Shaping a nanobody against a pyridoxamine 5'-phosphate oxidase family protein

How does a binder cover a surface where charged and oily groups lie side by side? Hydrophobic side chains gain from shedding water, while buried charges need partners to replace it. This site, on a pyridoxamine 5'-phosphate oxidase family protein from Pseudonocardiaceae, mixes both across strands, helices and a loop.

Target sequence: MSETAVSALARTTLAAHQSLYLATAGASGPWVNGVFFAEADLFTLVLVLEQRGRTLAAIRENPVASVIVSTGSPADPFLQASVRVEILDGDEAQAARDLLVAKVPYATPFLDTPIETVRLHVDSWRVTDIPNGMLPGRELAAV

Starting nanobody: QVQLVESGGGLVQPGRSLRLSCAASGYDFSGSSMAWYRQAPGKQRELVASISSSGYTYYADSVKGRFTISRDNGKNTVYLQMNSLKPEDTAVYYCNVGAGKYWGQGTQVTVSS

Backbone model:
């Protein structure tokens, strides 16, 4: 499978999912959360987190986290990455929230609660697609 | 470095059309979300339309049915077709790529009789 085909599969997989699982590693140990998200580009995701939530607390202690974009079945294509989390404010935060709601309209009520807006930076996706012979997963690096 | 260049703005009469373009360089936006925002004097910048990398579109209620966003990934360009223009559409229109990552300098649209 060519690099163009791996890139297309990653884009299709991101577009097909409205949520991801975000694993954090703060002082209290590992924690994982399901979170609505939108792709700002192939290597940039945006989402919101509760201001007093355990996920955001862990991120403030350690801004490196991991994500998986998956149906929950390894028989379907899925994406994994380490990410660096950036907390946004101002116009950048508003643009991220606009994108999130455009993709996931039912996230709208959460924006009226105490939340922080974050951007996830992906350096490389691991793209896995077992039925089509992509195992072990292929690395797709940001250029 | 990333550059976004808007064009196509101008002065037009109500009911007329304009087509805005935003060409990106230094960035392959084929996998990126793109959007048009606008800001009228004394107002907050507002989302007008957005388009995902897969082609899914969103429009503000005030422009739905009149404006159409599209993209040409081969030309690294996003467009906004603005039909049935109203004086209320008068604003500086900004191209946005990557949900706040990159902003253009803006192009003025003025709709007046």
């Amino acid at each position: 499978m060519s690099e163009t085909a791996v890139s297309a599969l990653a884009r299709t997989t991101l577009a097909a999912h409205q949520s991801l699982y975000l694993a954090t590693a703060g002082a209290s140990g590992p924690w994982v959360n399901g979170v609505f998200f939108a792709e700002a580009d192939l290597f940039t995701l945006v989402l919101v987190l509760e201001q007093r939530g355990r996920t955001l607390a862990a991120i403030r202690e350690n801004p490196v986290a991991s994500v998986i974009v998956s149906t929950g079945s390894p028989a379907d294509p899925f994406l994994q990455a380490s990410v660096r989390v950036e907390i946004l404010d101002g116009d950048e935060a508003q643009a991220a929230r606009d994108l999130l709601v455009a993709k996931v309209p039912y996230a709208t009520p959460f924006l009226d609660t105490p939340i922080e807006t974050v951007r996830l930076h992906v350096d490389s996706w691991r793209v896995t697609d077992i039925p089509n012979g992509m195992l072990p997963g292929r690395e797709l690096a940001a250029v | 470095q990333v550059q976004l260049v808007e064009s196509g703005g101008g002065l037009v009469q109500p009911g007329r059309s304009l087509r805005l373009s935003c060409a990106a360089s230094g960035y392959d936006f084929s996998g990126s979300s793109m959007a048009w925002y606008r800001q009228a004097p004394g107002k907050q910048r507002e989302l007008v339309a957005s388009i995902s990398s897969s082609g899914y579109t969103y429009y503000a209620d005030s422009v739905k049915g009149r404006f159409t966003i599209s993209r040409d990934n081969g030309k690294n360009t996003v467009y906004l077709q603005m039909n049935s223009l109203k004086p209320e559409d008068t604003a500086v229109y900004y191209c946005n790529v990557g949900a706040g990552k990159y902003w253009g300098q803006g192009t003025q649209v003025t709709v007046s009789s």

Every structure and binding effect here is computed, and none is measured. Numbering runs sequentially along each chain, without an antibody scheme, and residues belong to the binder unless marked as the target's.

The starting nanobody is our first working design. Its CDR1 loop lies along target A40, D41 and L42, while CDR2, CDR3 and framework residues Y37 and L47 meet the helix bearing target D98, L99 and A102.

Design 1. G31 shares a backbone hydrogen bond with target L42, and S53 grazes target E39. What happens when G31R+S53E puts charges there? Prediction: The design ranks far worse, and no reliable complex emerges. Repulsion is a plausible cause, since arginine would sit near target R11 and glutamate near target E39.

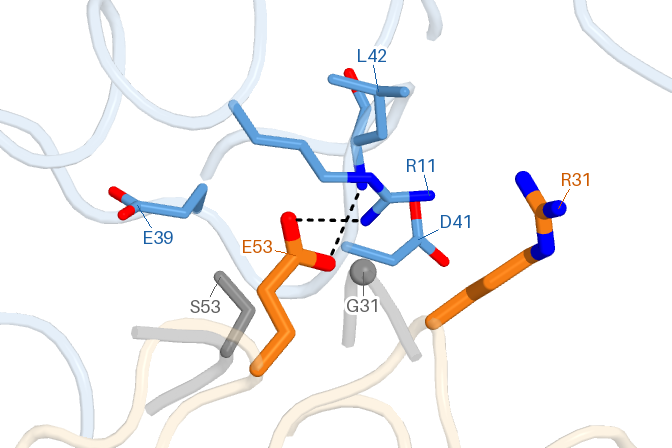
G31R+S53E beside target R11, E39, D41 and L42, with old side chains gray, new ones orange and target residues blue. These views use one predicted model apiece and draw its polar contacts as dashes; the text follows the consensus of the predictions, so the two can differ.

Design 2. Y56 in CDR2 brushes target A102, and G98 in CDR3 brushes target A40. How does Y56L+G98N fare? Prediction: Predicted affinity rises, and this becomes the working design. N98 rests against target A40 and hydrogen-bonds to target D41, while L56 lightly meets target A102 and K103. These changes apparently outweigh losing the G31 backbone bond and the links from K101 to target D41 and T44, though neither mutation can claim sole credit.

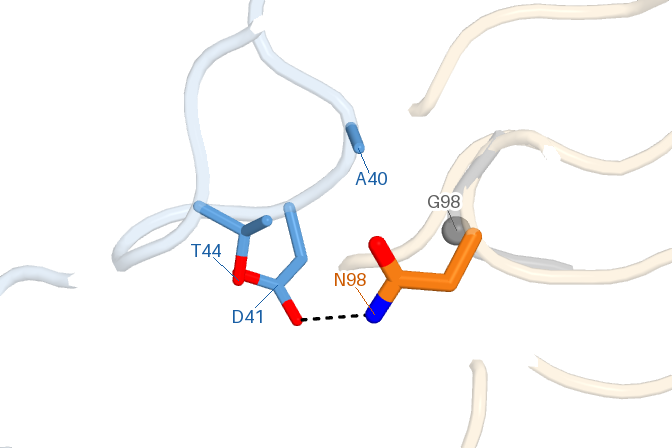
G98N with target A40, D41 and T44.

Design 3. S32 now only skims target A40 and D41, while Y58 lies against target A102. What follows from S32L+Y58N? Prediction: The predicted effect is strongly negative, with no dependable placement of the binder. Leucine may crowd the target strand, and asparagine may give up useful aromatic packing.

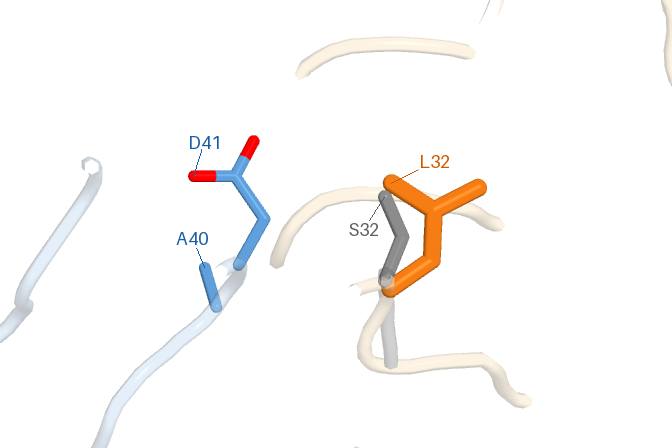
S32L with target A40 and D41.

Design 4. Y27 makes slight contact with target D41, which N98 hydrogen-bonds while resting on target A40. Where does Y27K+N98L leave us? Prediction: It ranks about the same, so the working design stays. K27 hardly reaches target D41, and L98 presses against target A40 and D41 without the hydrogen bond. Packing may be able to stand in for that bond.

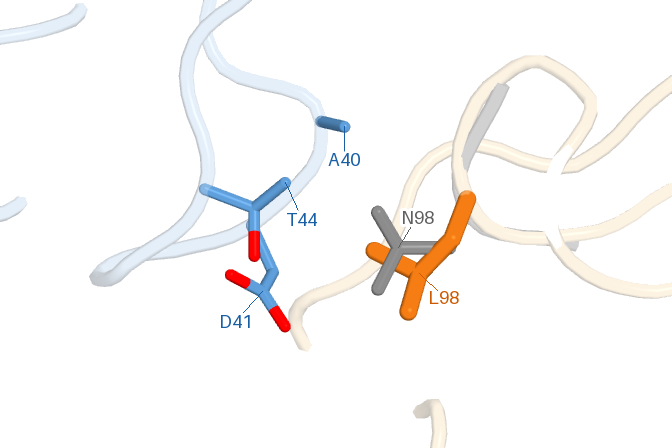
N98L with target A40, D41 and T44.

Design 5. N98 sits on target A40 and D41. Its neighbor A99 touches target L99 and bonds through its backbone to target R119. What do the larger side chains of N98Y+A99I do? Prediction: They are predicted to weaken binding greatly, and the bound arrangement becomes uncertain. Together, a ring and a branched chain may exceed the room under CDR3.

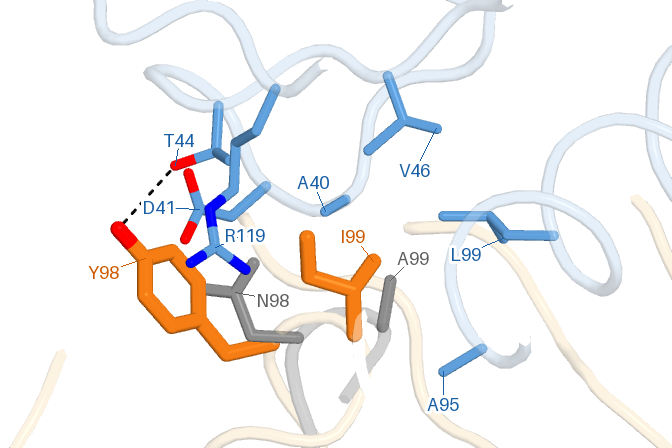
N98Y+A99I with target A40, D41, L99 and R119.

Design 6. S32 grazes target A40 and D41, as L56 does target A102 and K103. How does S32N+L56Y compare? Prediction: It ranks worse. Both new residues keep the same faint contacts, which therefore do not explain the loss.

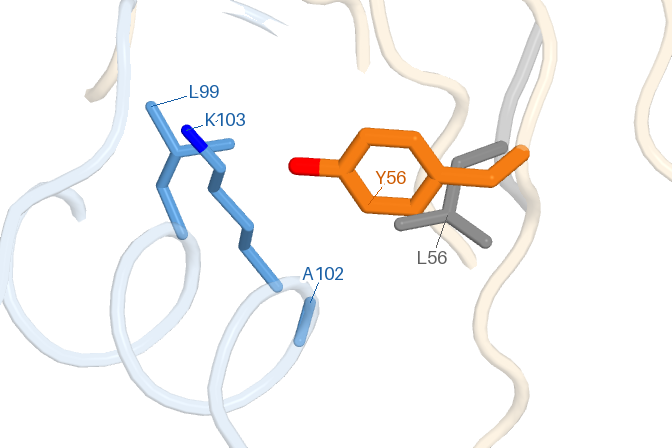
L56Y with target L99, A102 and K103.

Design 7. In CDR3, N96 just reaches target A95, and G100 skims target E92, A95 and R119. What should we expect from N96I+G100N? Prediction: Predicted affinity falls steeply, with no trustworthy model of the complex. Glycine permits backbone angles that most residues resist, so replacing it could reshape the loop, as could the branched isoleucine.

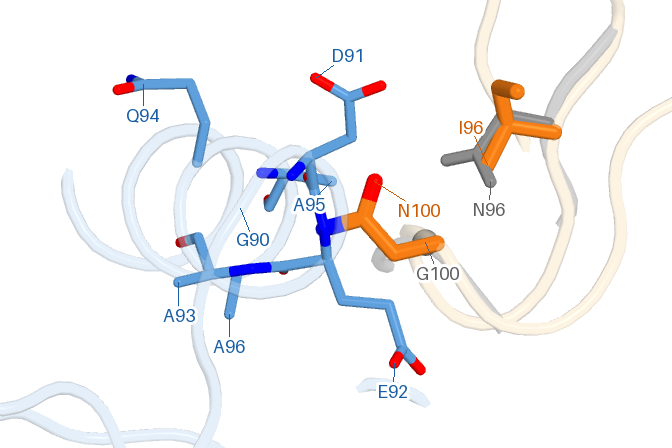
N96I+G100N laid onto the earlier design's pose, near target E92 and A95.

Design 8. G31 now lightly touches target A40, D41 and L42. S33 pairs its backbone with target A40 and leans on target L99. What comes of G31D+S33A? Prediction: The pair is predicted to strengthen binding and is carried forward. D31 lies against target R11 and L42, forming a salt bridge with the arginine, while A33 keeps the serine's contacts. The charge pair probably helps, and a methyl group may also suit target L99 better than a hydroxyl does.

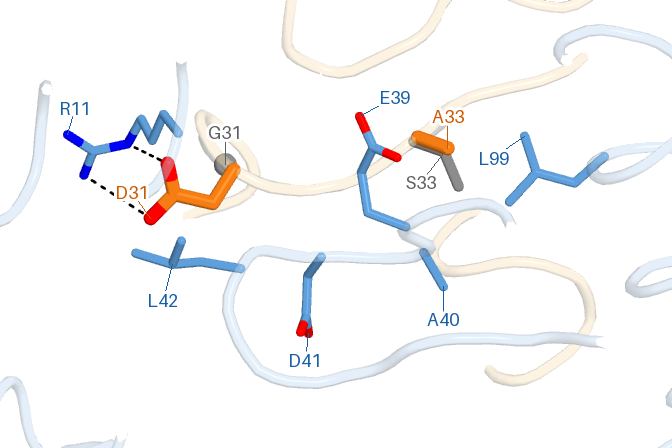
G31D+S33A with target R11, A40, L42 and L99.

Design 9. D31 engages target R11 and L42, while L56 brushes target A102 and K103. Which way does D31A+L56Y go? Prediction: It ranks far worse. A31 keeps only glancing contacts, and Y56 has no consistent partner. The missing salt bridge is a likely cause, although tyrosine at 56 may share the blame.

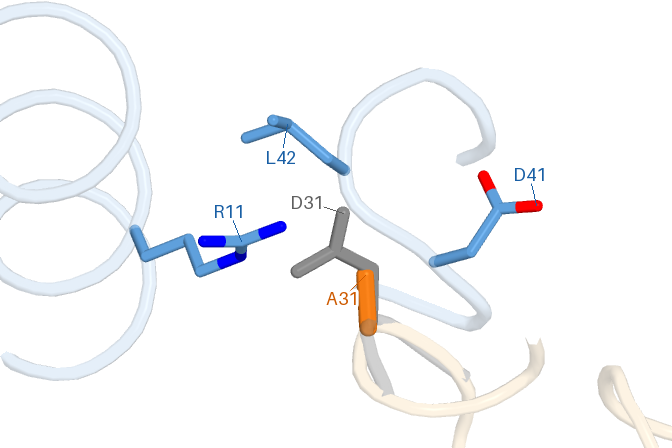
D31A with target R11, D41 and L42.

Design 10. Y27 and S53 make only marginal contact, with target D41 and E39 respectively. What does Y27N+S53H bring? Prediction: The predicted effect is positive, and both mutations join the working design. H53 settles against target R11 and E39 and hydrogen-bonds to the glutamate, while N27 has no lasting target contact. Histidine's flat, polar ring seems the likelier contributor, but it is not tested alone.

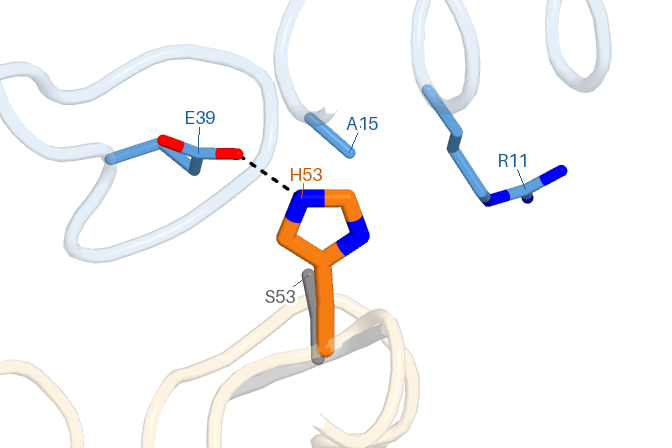
S53H with target R11, A15 and E39.

Design 11. D31 pairs with target R11 beside target L42, and S32 skims target A40 and D41. What if both become amides, in D31N+S32Q? Prediction: Predicted affinity falls sharply. N31 keeps the packing but trades the salt bridge for a hydrogen bond to target R11, and Q32 presses on target D41. Lost charge, added bulk or both may be responsible.

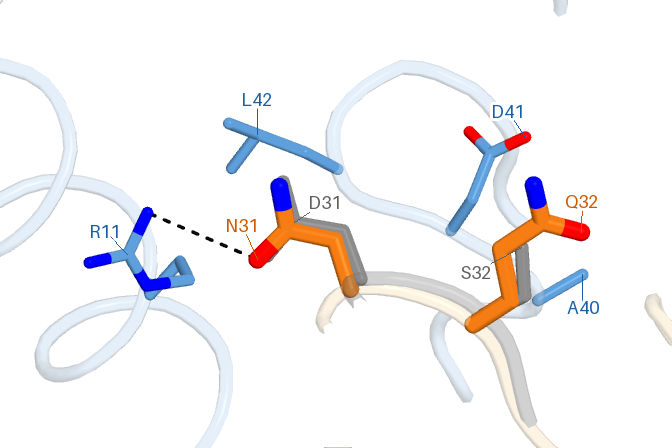
D31N+S32Q with target R11, A40, D41 and L42.

Design 12. Again D31 holds target R11 and L42, with S32 near target A40 and D41. How about D31E+S32N, which keeps the charge? Prediction: This ranks far worse. E31 retains the salt bridge but loses the packing on target R11 and L42. The longer acid may fit less snugly, though S32N also accompanies the decline in design 6.

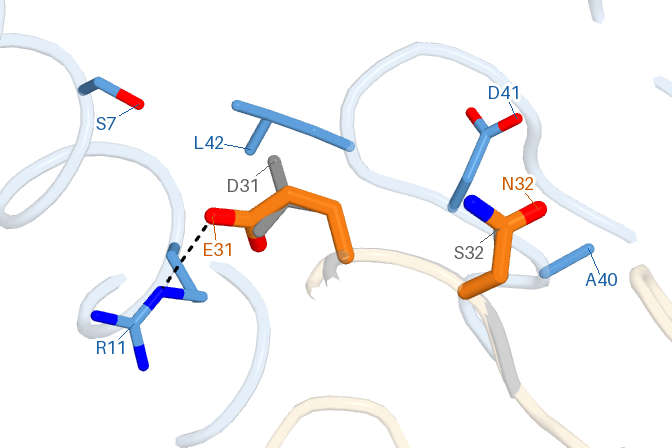
D31E+S32N with target R11, A40, D41 and L42.

Design 13. A33 meets the backbone of target A40 and lies against target L99, while S50 grazes target A102. What is the effect of A33N+S50M? Prediction: It is predicted to weaken binding substantially. N33 adds a hydrogen bond to the backbone of target E39, and M50 reaches target D98 and L99, but L56 loses its packing against target K103. Larger residues may gain local contacts while disturbing the wider fit.

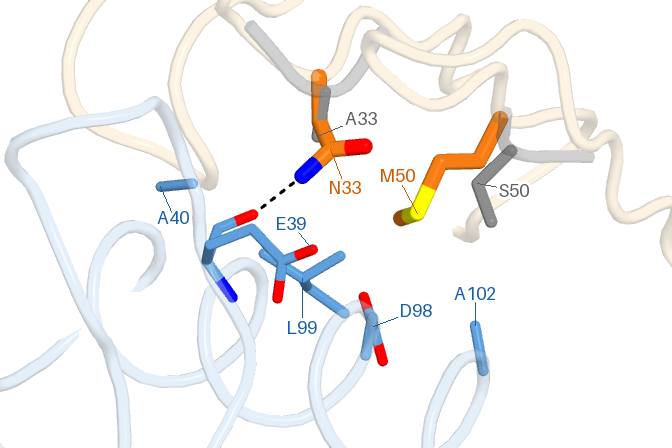
A33N+S50M with target E39, A40, D98, L99 and A102.

Design 14. H53 contacts target R11 and E39, and N98 contacts target A40 and D41. Where does H53Y+N98R rank? Prediction: It ranks worse. Y53 keeps the histidine's contacts, reaches target L42 and bonds to the backbone of target R11, while R98 forms a salt bridge with target D41. However, D31 no longer nestles against target R11. That shift, or the cost of stripping water from R98, may outweigh the additions.

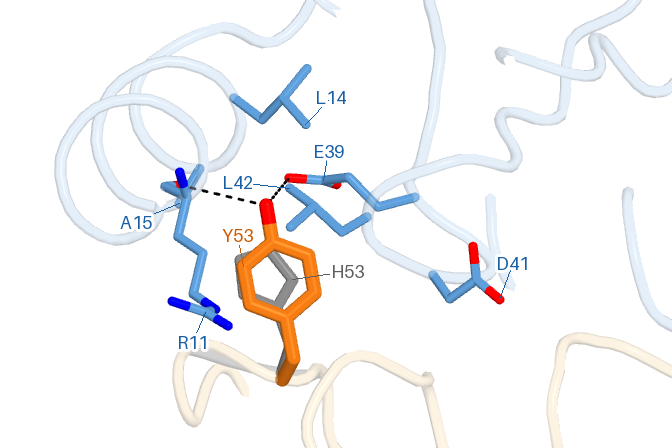
H53Y with target R11, E39 and L42.

Design 15. S32 brushes target A40 and D41, and A33 sits against target A40 and L99. What does branching both side chains with S32T+A33V do? Prediction: The predicted effect is large and negative. T32 now presses on target D41, and V33 adds packing on target A40 while keeping the backbone bond. The contacts show no obvious defect, but branching so near the backbone may strain this close approach.

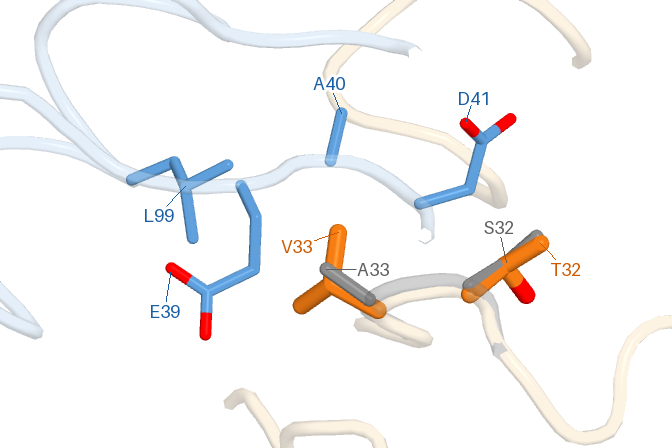
S32T+A33V with target E39, A40, D41 and L99.

Design 16. S32 lies at the edge of target A40 and D41, and G100 at the edge of target E92 and A95. How does S32M+G100D turn out? Prediction: It ranks far worse, leaving no convincing binding geometry. Methionine may be too large, and aspartate could restrict the loop or repel target E92.

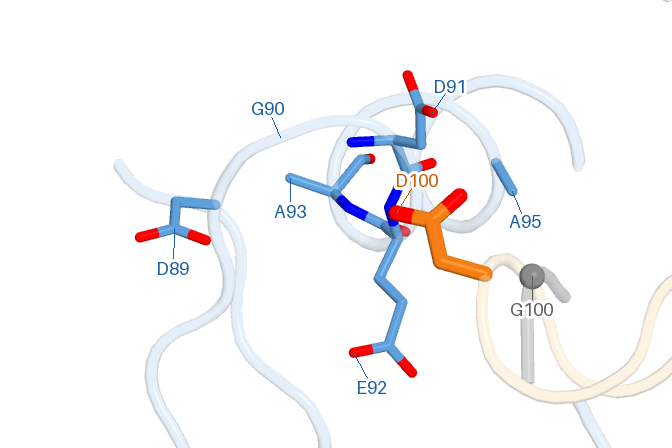
G100D laid onto the earlier design's pose, near target D91, E92 and A95.

Design 17. D31 contacts target R11 and L42, and N98 contacts target A40 and D41. What results from D31L+N98S? Prediction: Predicted affinity falls. L31 keeps the packing without the salt bridge, and S98 preserves the asparagine's contacts. Elsewhere, K101 bonds to target T44 and W103 meets target A95, while L56 loses its packing on target K103. The lost charge pair is a reasonable suspect among these shifts.

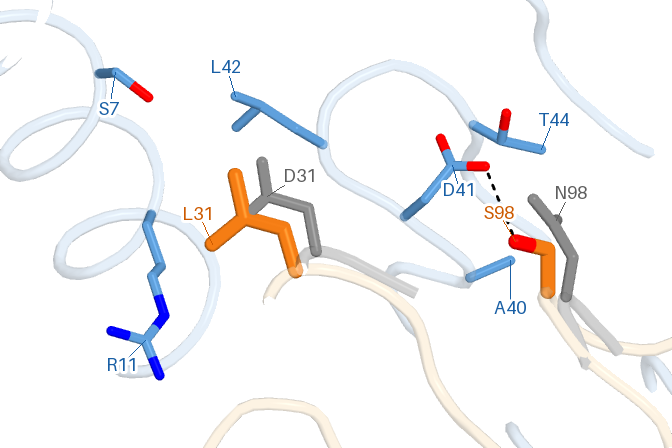
D31L+N98S with target R11, A40, D41, L42 and T44.

Design 18. N98 rests on target A40 and bonds to target D41, while G100 grazes target E92 and A95. What about N98L+G100E? Prediction: The pair is predicted to weaken binding severely, and the binder cannot be placed reliably. Because L98 is tolerated in design 4, suspicion falls on E100, which removes a flexible glycine and brings an acid toward an acidic helix.

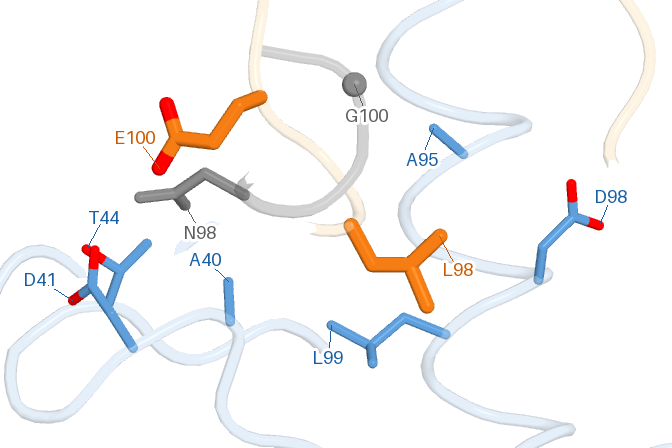
N98L+G100E with target A40, D41, A95 and D98.

The best overall is design 10, which carries Y27N+G31D+S33A+S53H+Y56L+G98N. It ranks far better than the start, and its interface is predicted with confidence.

Final nanobody: QVQLVESGGGLVQPGRSLRLSCAASGNDFSDSAMAWYRQAPGKQRELVASISHSGLTYYADSVKGRFTISRDNGKNTVYLQMNSLKPEDTAVYYCNVNAGKYWGQGTQVTVSS

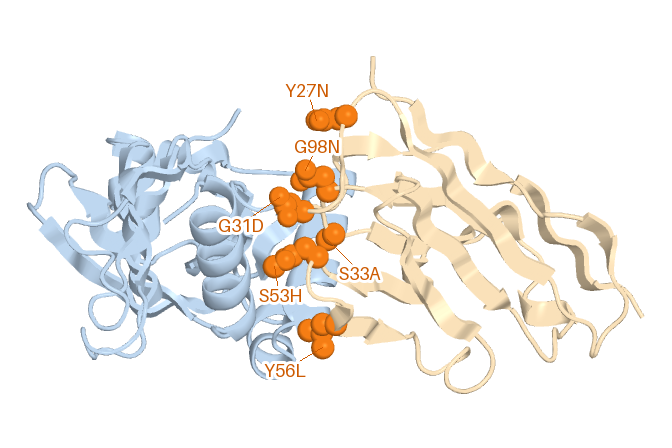
The final complex, with the target pale blue, the binder pale orange and side chains that differ from the start as orange spheres.

What, then, does this target want? The predictions favor compact polar partners for its charges: aspartate at 31 for target R11, histidine at 53 for target E39, and asparagine at 98 for target D41, although leucine appears tolerable there. They favor a small residue at 33, where alanine pairs its backbone with target A40 and touches target L99. Along the helix, the modelled interface uses Y37 and L47 against target D98, with the tyrosine also hydrogen-bonding. Nonpolar or aromatic surfaces complete it, with A99 on target L99, Y58 on target A102 and L56 on target K103.

The predictions disfavor designs that replace D31, enlarge S32 or A33, add bulk at both 98 and 99, or give up G100. Since the mutations come in pairs, each lesson about a single position remains an inference. Overall, the predictions favor matched charges and a close, uncrowded fit over simply adding contacts.